# A nanobody against an Xcc1710-like protein from Woeseia

The surface covered by this nanobody comprised the target's N-terminal loop, a short strand with the loop residues at either end, and part of a helix. The target was an Xcc1710-like domain-containing protein from Woeseia. All structures and binding outcomes described here were predicted by computation, and none was measured.

Target sequence: MKFTRDNHTHLSIRRIERGALTIGEETFTESIALTSDTLLRDWPELAVDQLDLNALQRLLDEKPEVIVLGTGWQHQFAPRELMFDLARRGIGLETMDTPAACRTFNILVGEGRRPAALLLID

Starting nanobody: QVQLVETGGGLVQAGGSLRLSCAASGNISSIKDTGWFRQAPGKQRELVAAISSDGSADYADSVKGRFTISRDNTKGSVYLQMNSLKPEDTAVYYCAAKVALPGGTEKKYWGRGTQVTVSS

Predicted structure:
Amino acid sequence: MKFTRDNHTHLSIRRIERGALTIGEETFTESIALTSDTLLRDWPELAVDQLDLNALQRLLDEKPEVIVLGTGWQHQFAPRELMFDLARRGIGLETMDTPAACRTFNILVGEGRRPAALLLID
Amino acid sequence: QVQLVETGGGLVQAGGSLRLSCAASGNISSIKDTGWFRQAPGKQRELVAAISSDGSADYADSVKGRFTISRDNTKGSVYLQMNSLKPEDTAVYYCAAKVALPGGTEKKYWGRGTQVTVSS
């Protein structure tokens, strides 16, 4: 893995295609998570309605202000218990389809915010 | 964790030279790629040079032929030799390292930066 020659200092989603996301210069066809500085690979298969804090622990370790959850190419609802658990920790949860989540993540990073995104690819 | 500390910045006249050093501490065996970035006032931080663990190096077009990146893998130190400096090279220079962690995690660490000022 190399620093890219495109002079970007933070991670961003560059291309969104059905079933594939390009982050930096790498294309992913399986679910992926990231912050501006951290790329989190190797996610187990996740059902949106089964998500909990334990499933998100790798993201929580990055101490984000908000988690942007991309639920795949169709919107799905996250468990309400997860939203309450995150709120108790002072962490926002924004749930949307994965293409919208990618665009939202890029905007938040560009604004200097500290988002983490979990982007499901189904 | 990896901690990065830059040294070697300062004030130099145009045409002069400086050598920047980046000392790494902590889990340095996990470092896979190290680079120098710079940020001039009012501009975005940009890549200047990078060196991979296999020794291959890449450079921004604006510094090719003038800057040389090198690494001492046993010490985890990375150097940027800057020759033929120009006023437009004035910036804070940051060392960064990409680290591979368990579970397929890639994390980037930054130093605090060192000021380079090139006077005309």

Residues are numbered sequentially along each chain, without an antibody numbering scheme. Each variant was built on the best design so far, called the reference, and compared with it.

## CDR3 and the charged surface

V99N with G103Y, both in CDR3, greatly weakened predicted binding. Binder V99 had only grazed target M1, while the backbone of G103 had hydrogen-bonded to target R58. The variant had no reliable pose, and neither replacement could be singled out. The starting design remained the reference.

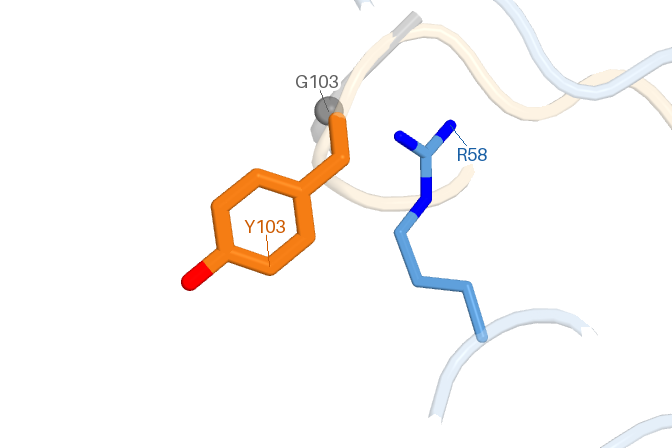
G103Y near target R58, with the old side chain in gray, the new one in orange and target residues in blue. In every panel, a dashed line is a polar contact in that particular model; the description keeps to bonds found in a majority of the models.

With D58Y in CDR2 and K107N in CDR3, predicted binding was far weaker than for the reference. Binder D58 had formed a salt bridge with target R5, and binder K107 with target E62. Removing these complementary charges plausibly explained why no dependable pose emerged, although their separate costs were unknown.

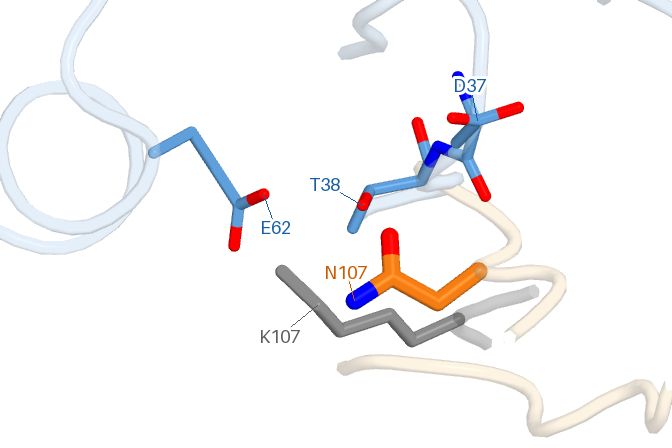
K107N, laid onto the earlier design's pose, with target D37, T38 and E62.

For G104R, predicted binding deteriorated sharply. The backbone of this CDR3 glycine had hydrogen-bonded to target R41 and D42. The arginine variant could not be placed with confidence, and the old contacts did not reveal why.

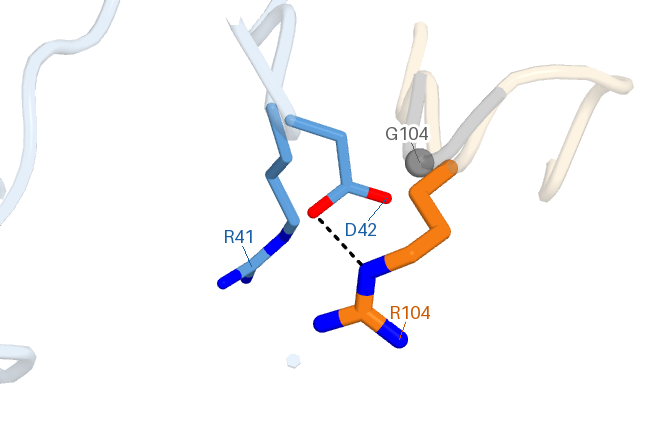
G104R beside target R41 and D42.

The G103F variant, modelled with the target, seemed to bind about as well as the reference, which was retained. Phenylalanine kept the hydrogen bond to target R58, as a bond made through the backbone allows. Bulk at position 103 was therefore unlikely by itself to explain the result for V99N with G103Y.

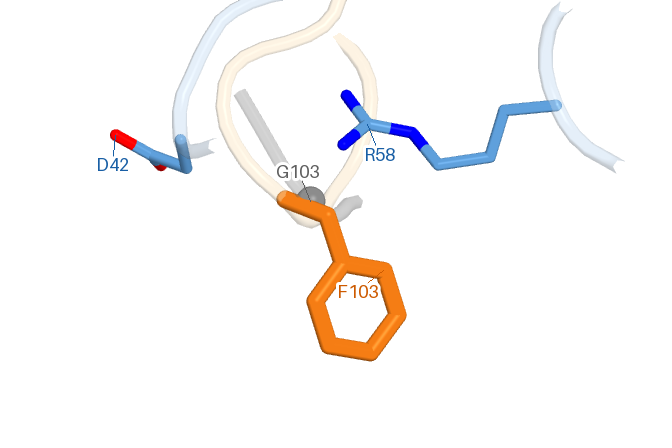
G103F with target D42 and R58.

## Around target F3 and R41

K98I with K108I improved predicted binding, and this variant became the reference. Both CDR3 lysines had lain against target F3, with K98 hydrogen-bonding to the backbone of target K2 and K108 to that of target T9. The isoleucines gave up those bonds, but both contacted target M1 as well as F3, and I108 kept the backbone pairing with target D37.

Elsewhere, binder E106 gained a hydrogen bond to the backbone of target M1, binder K107 gained a salt bridge with target D37, and binder K32 lost contact with M1. Hydrocarbon side chains probably suited the nonpolar methionine and phenylalanine better than charged ones, although the credit belonged to the pair.

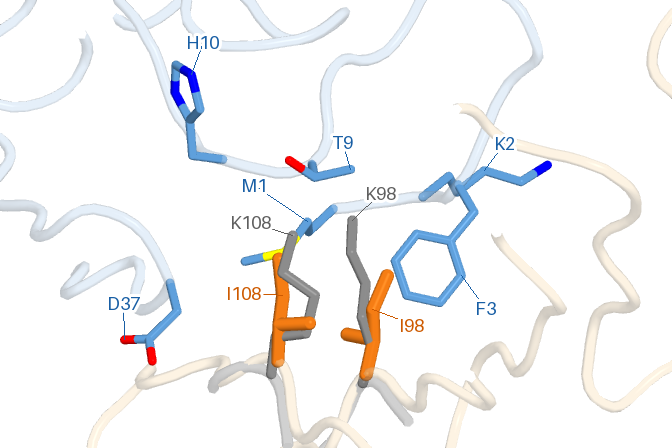
K98I and K108I with target M1, K2, F3, T9, H10 and D37.

With G35H in CDR1, binding was predicted to be much weaker, and no credible pose was found. The glycine had lain at the very edge of contact with target F3, so a histidine ring may have crowded the space that F3 occupied.

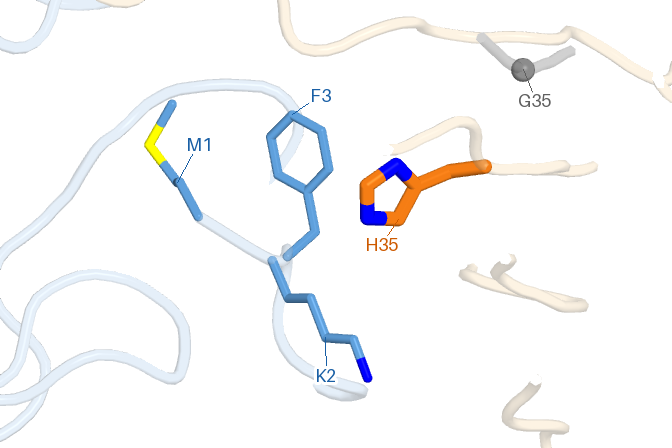
G35H near target M1, K2 and F3.

When G104R was introduced into the reference carrying I98 and I108, predicted binding improved, and the replacement was kept. Arginine preserved the backbone bond to target R41, rested against R41 and D42, and formed a salt bridge with D42. These gains apparently outweighed its proximity to the positive R41 and the loss of contact between binder T105 and target L40.

The same replacement had fared very poorly in the starting design. The isoleucines may have anchored CDR3 well enough to accommodate it. In any case, its effect depended on the surrounding sequence.

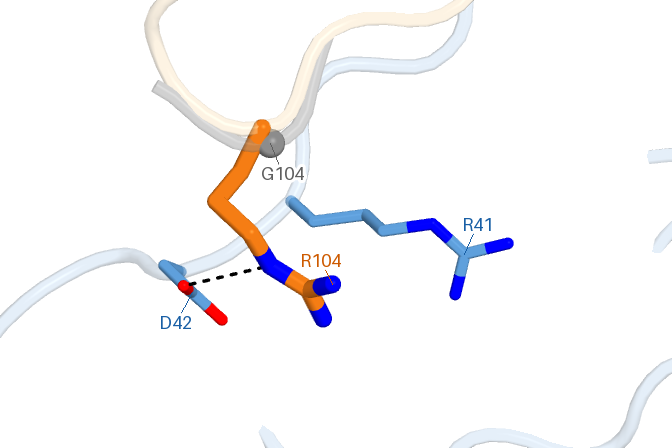
G104R in the isoleucine-bearing design, with target R41 and D42.

The A96L variant appeared in the model to be a far weaker binder, with no trustworthy pose. The alanine, at the base of CDR3, had sat directly against target F3. Leucine is also nonpolar, so its greater size was the likelier problem.

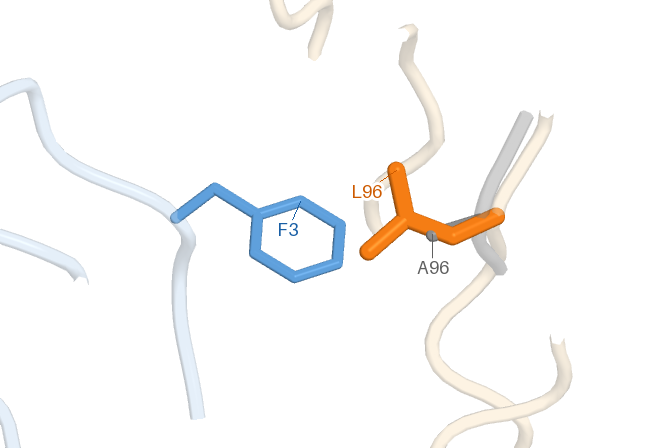
A96L next to target F3.

D33E in CDR1 strengthened predicted binding and was carried forward. Like aspartate, glutamate touched target F3 and hydrogen-bonded to its backbone. It lost contact with target K2, while binder A50 came against F3. The extra methylene may have let the same acidic group sit more comfortably, though the contacts offered no firm explanation.

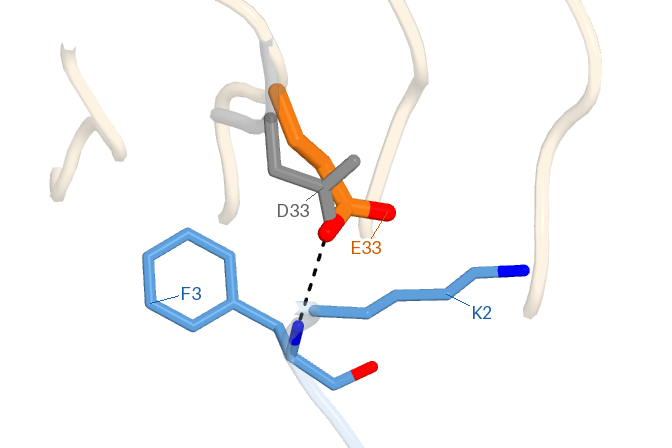
D33E with target K2 and F3.

## The target's strand and N-terminus

With K107Y in place, predicted binding fell far below that of the reference, and the pose became uncertain. The lysine had formed salt bridges with target D37 and E62 and a hydrogen bond with target T38. A neutral aromatic ring could not supply the positive charge that this acidic patch seemed to favor.

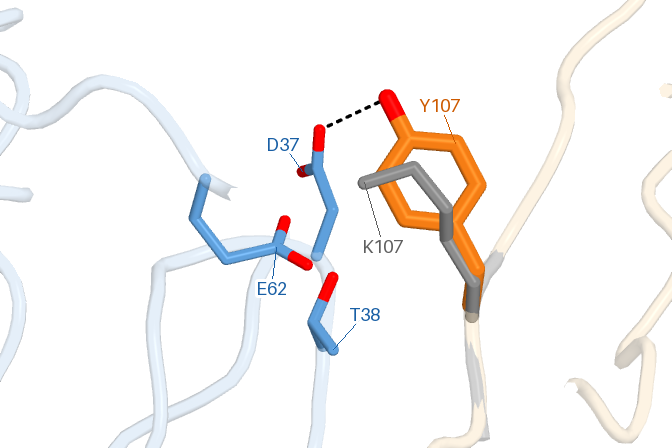
K107Y with target D37, T38 and E62.

For E33F with I108G, predicted binding declined steeply, and no convincing pose remained. Phenylalanine lacked the acidic group with which binder E33 could bond to the backbone of target F3. Glycine removed the side chain that had covered target M1 and F3. Either loss could have been responsible.

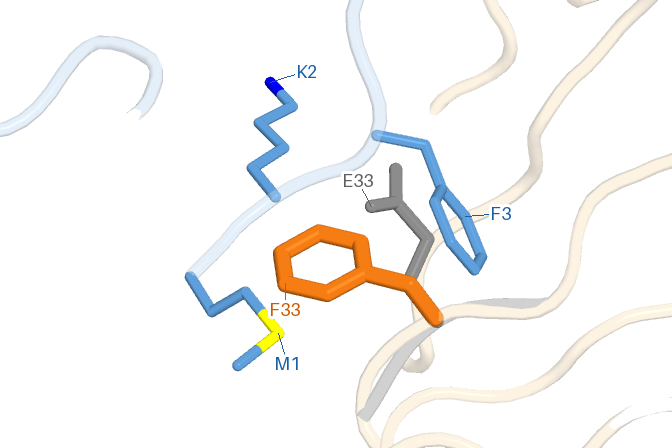
E33F, laid onto the earlier design's pose, with target M1, K2 and F3.

Modelling made the E106L variant a much weaker binder. In CDR3, leucine still touched target M1 and kept the backbone pairing with target L39, but it lost the salt bridge to target R41 and the hydrogen bond to the M1 backbone. Binder I108 also left M1. Added nonpolar contact, from L106 to target L39 and from binder T105 to target L40, apparently could not replace the carboxylate's interactions.

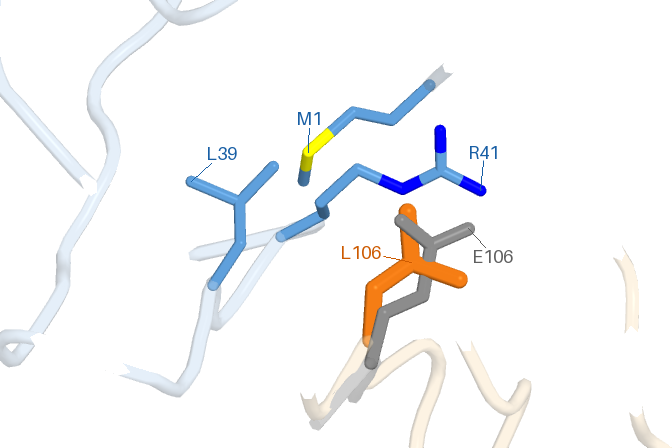
E106L with target M1, L39 and R41.

G103Q with K107N severely weakened predicted binding and left no reliable pose. Binder position 103 had reached target R58 through its backbone and had tolerated phenylalanine earlier. Suspicion thus fell more on the lost salt bridges from K107 to target D37 and E62, consistent with the other replacements of that lysine, though not isolated here.

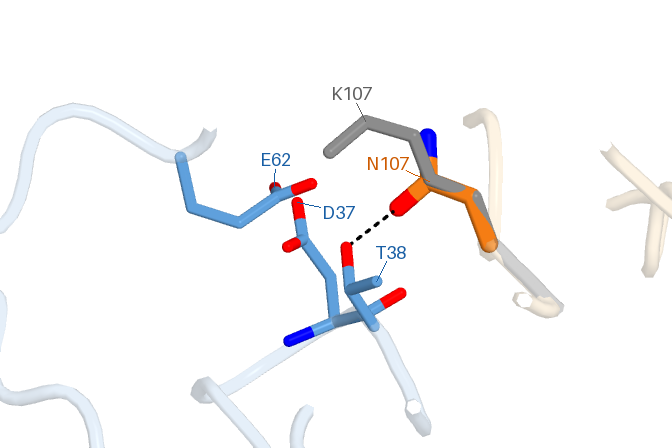
K107N with target D37, T38 and E62.

With I98L and I108P in place, expected binding was far weaker, and the nanobody could not be positioned confidently. Binder I98 had fitted against target M1, K2 and F3, a fit that leucine's different branching may have disturbed. Proline has no backbone NH and may have broken the pairing of position 108 with target D37. The two effects could not be separated.

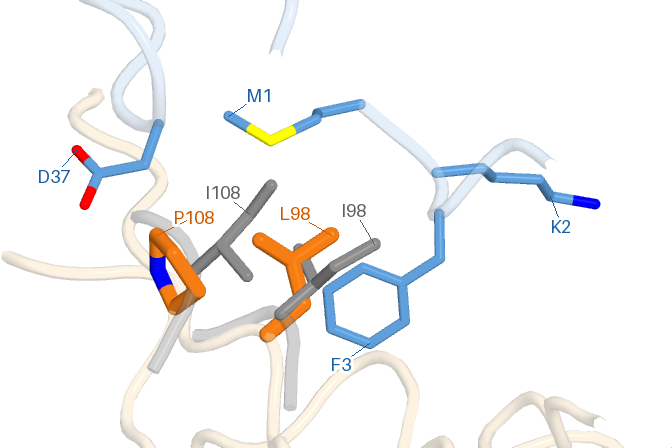
I98L and I108P with target M1, K2, F3 and D37.

## The base and tip of CDR3

For A96S with G103S, predicted binding improved, and the variant became the reference. S96 remained small and stayed against target F3, while S103 kept the backbone bond to target R58. Binder T105 regained a hydrogen bond to R58, and binder I108 lost contact with F3. Serine may have steadied the loop by being less flexible than glycine, but neither replacement was tested alone.

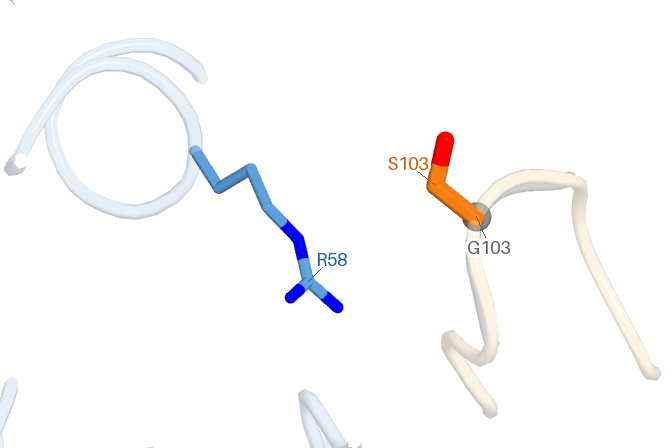
G103S near target R58.

The variant with R104E and T105Q was modelled as a far weaker binder and was set aside. Glutamate kept the backbone bond to target R41, but exchanged the salt bridge with target D42 for a close approach of like charges. Glutamine lay against target T38 and L40 without threonine's hydrogen bond to target R58. Both changes plausibly contributed.

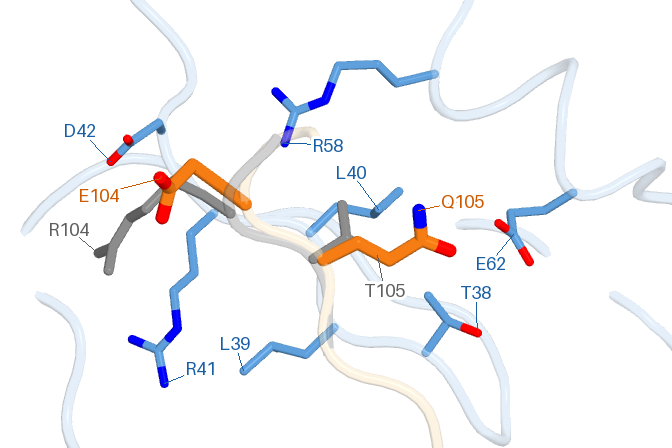
R104E and T105Q with target T38, L39, L40, R41, D42, R58 and E62.

## The complete interface

The best design carried D33E, A96S, K98I, G103S, G104R and K108I. It was predicted to bind far better than the starting nanobody, with a confidently modelled interface.

Final sequence: QVQLVETGGGLVQAGGSLRLSCAASGNISSIKETGWFRQAPGKQRELVAAISSDGSADYADSVKGRFTISRDNTKGSVYLQMNSLKPEDTAVYYCSAIVALPSRTEKIYWGRGTQVTVSS

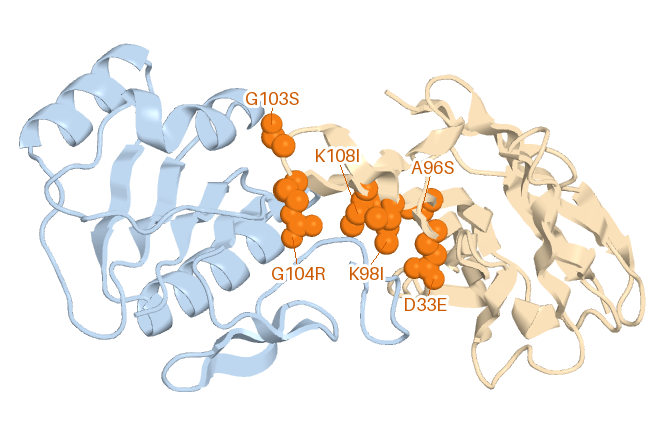
The final complex, with the target in pale blue, the binder in pale orange and the side chains that differ from the start as orange spheres.

The predictions favored a close, largely nonpolar fit around target M1 and F3. Binder F37, L47, A50 and I98 surrounded F3, and I108 covered target M1 and L11. Binder positions 35 and 96 did best when small, and glutamate at 33 suited the F3 backbone.

Along the target's strand, the predictions favored backbone pairing from binder positions 104, 106 and 108, supported by matched charges. Binder E106 faced target R41, K107 faced target D37 and E62, and R104 faced target D42, although that arginine helped only once the isoleucines were present. Binder D58 and D61 paired with target R5, while S103 and T105 hydrogen-bonded to target R58.

The changes to avoid, by these predictions, were added bulk at binder positions 35 and 96 and loss of charge at 106 or 107. Combined replacements also cautioned, less conclusively, against aromatic residues at 33 or 58, glutamate at 104, and glycine or proline at 108.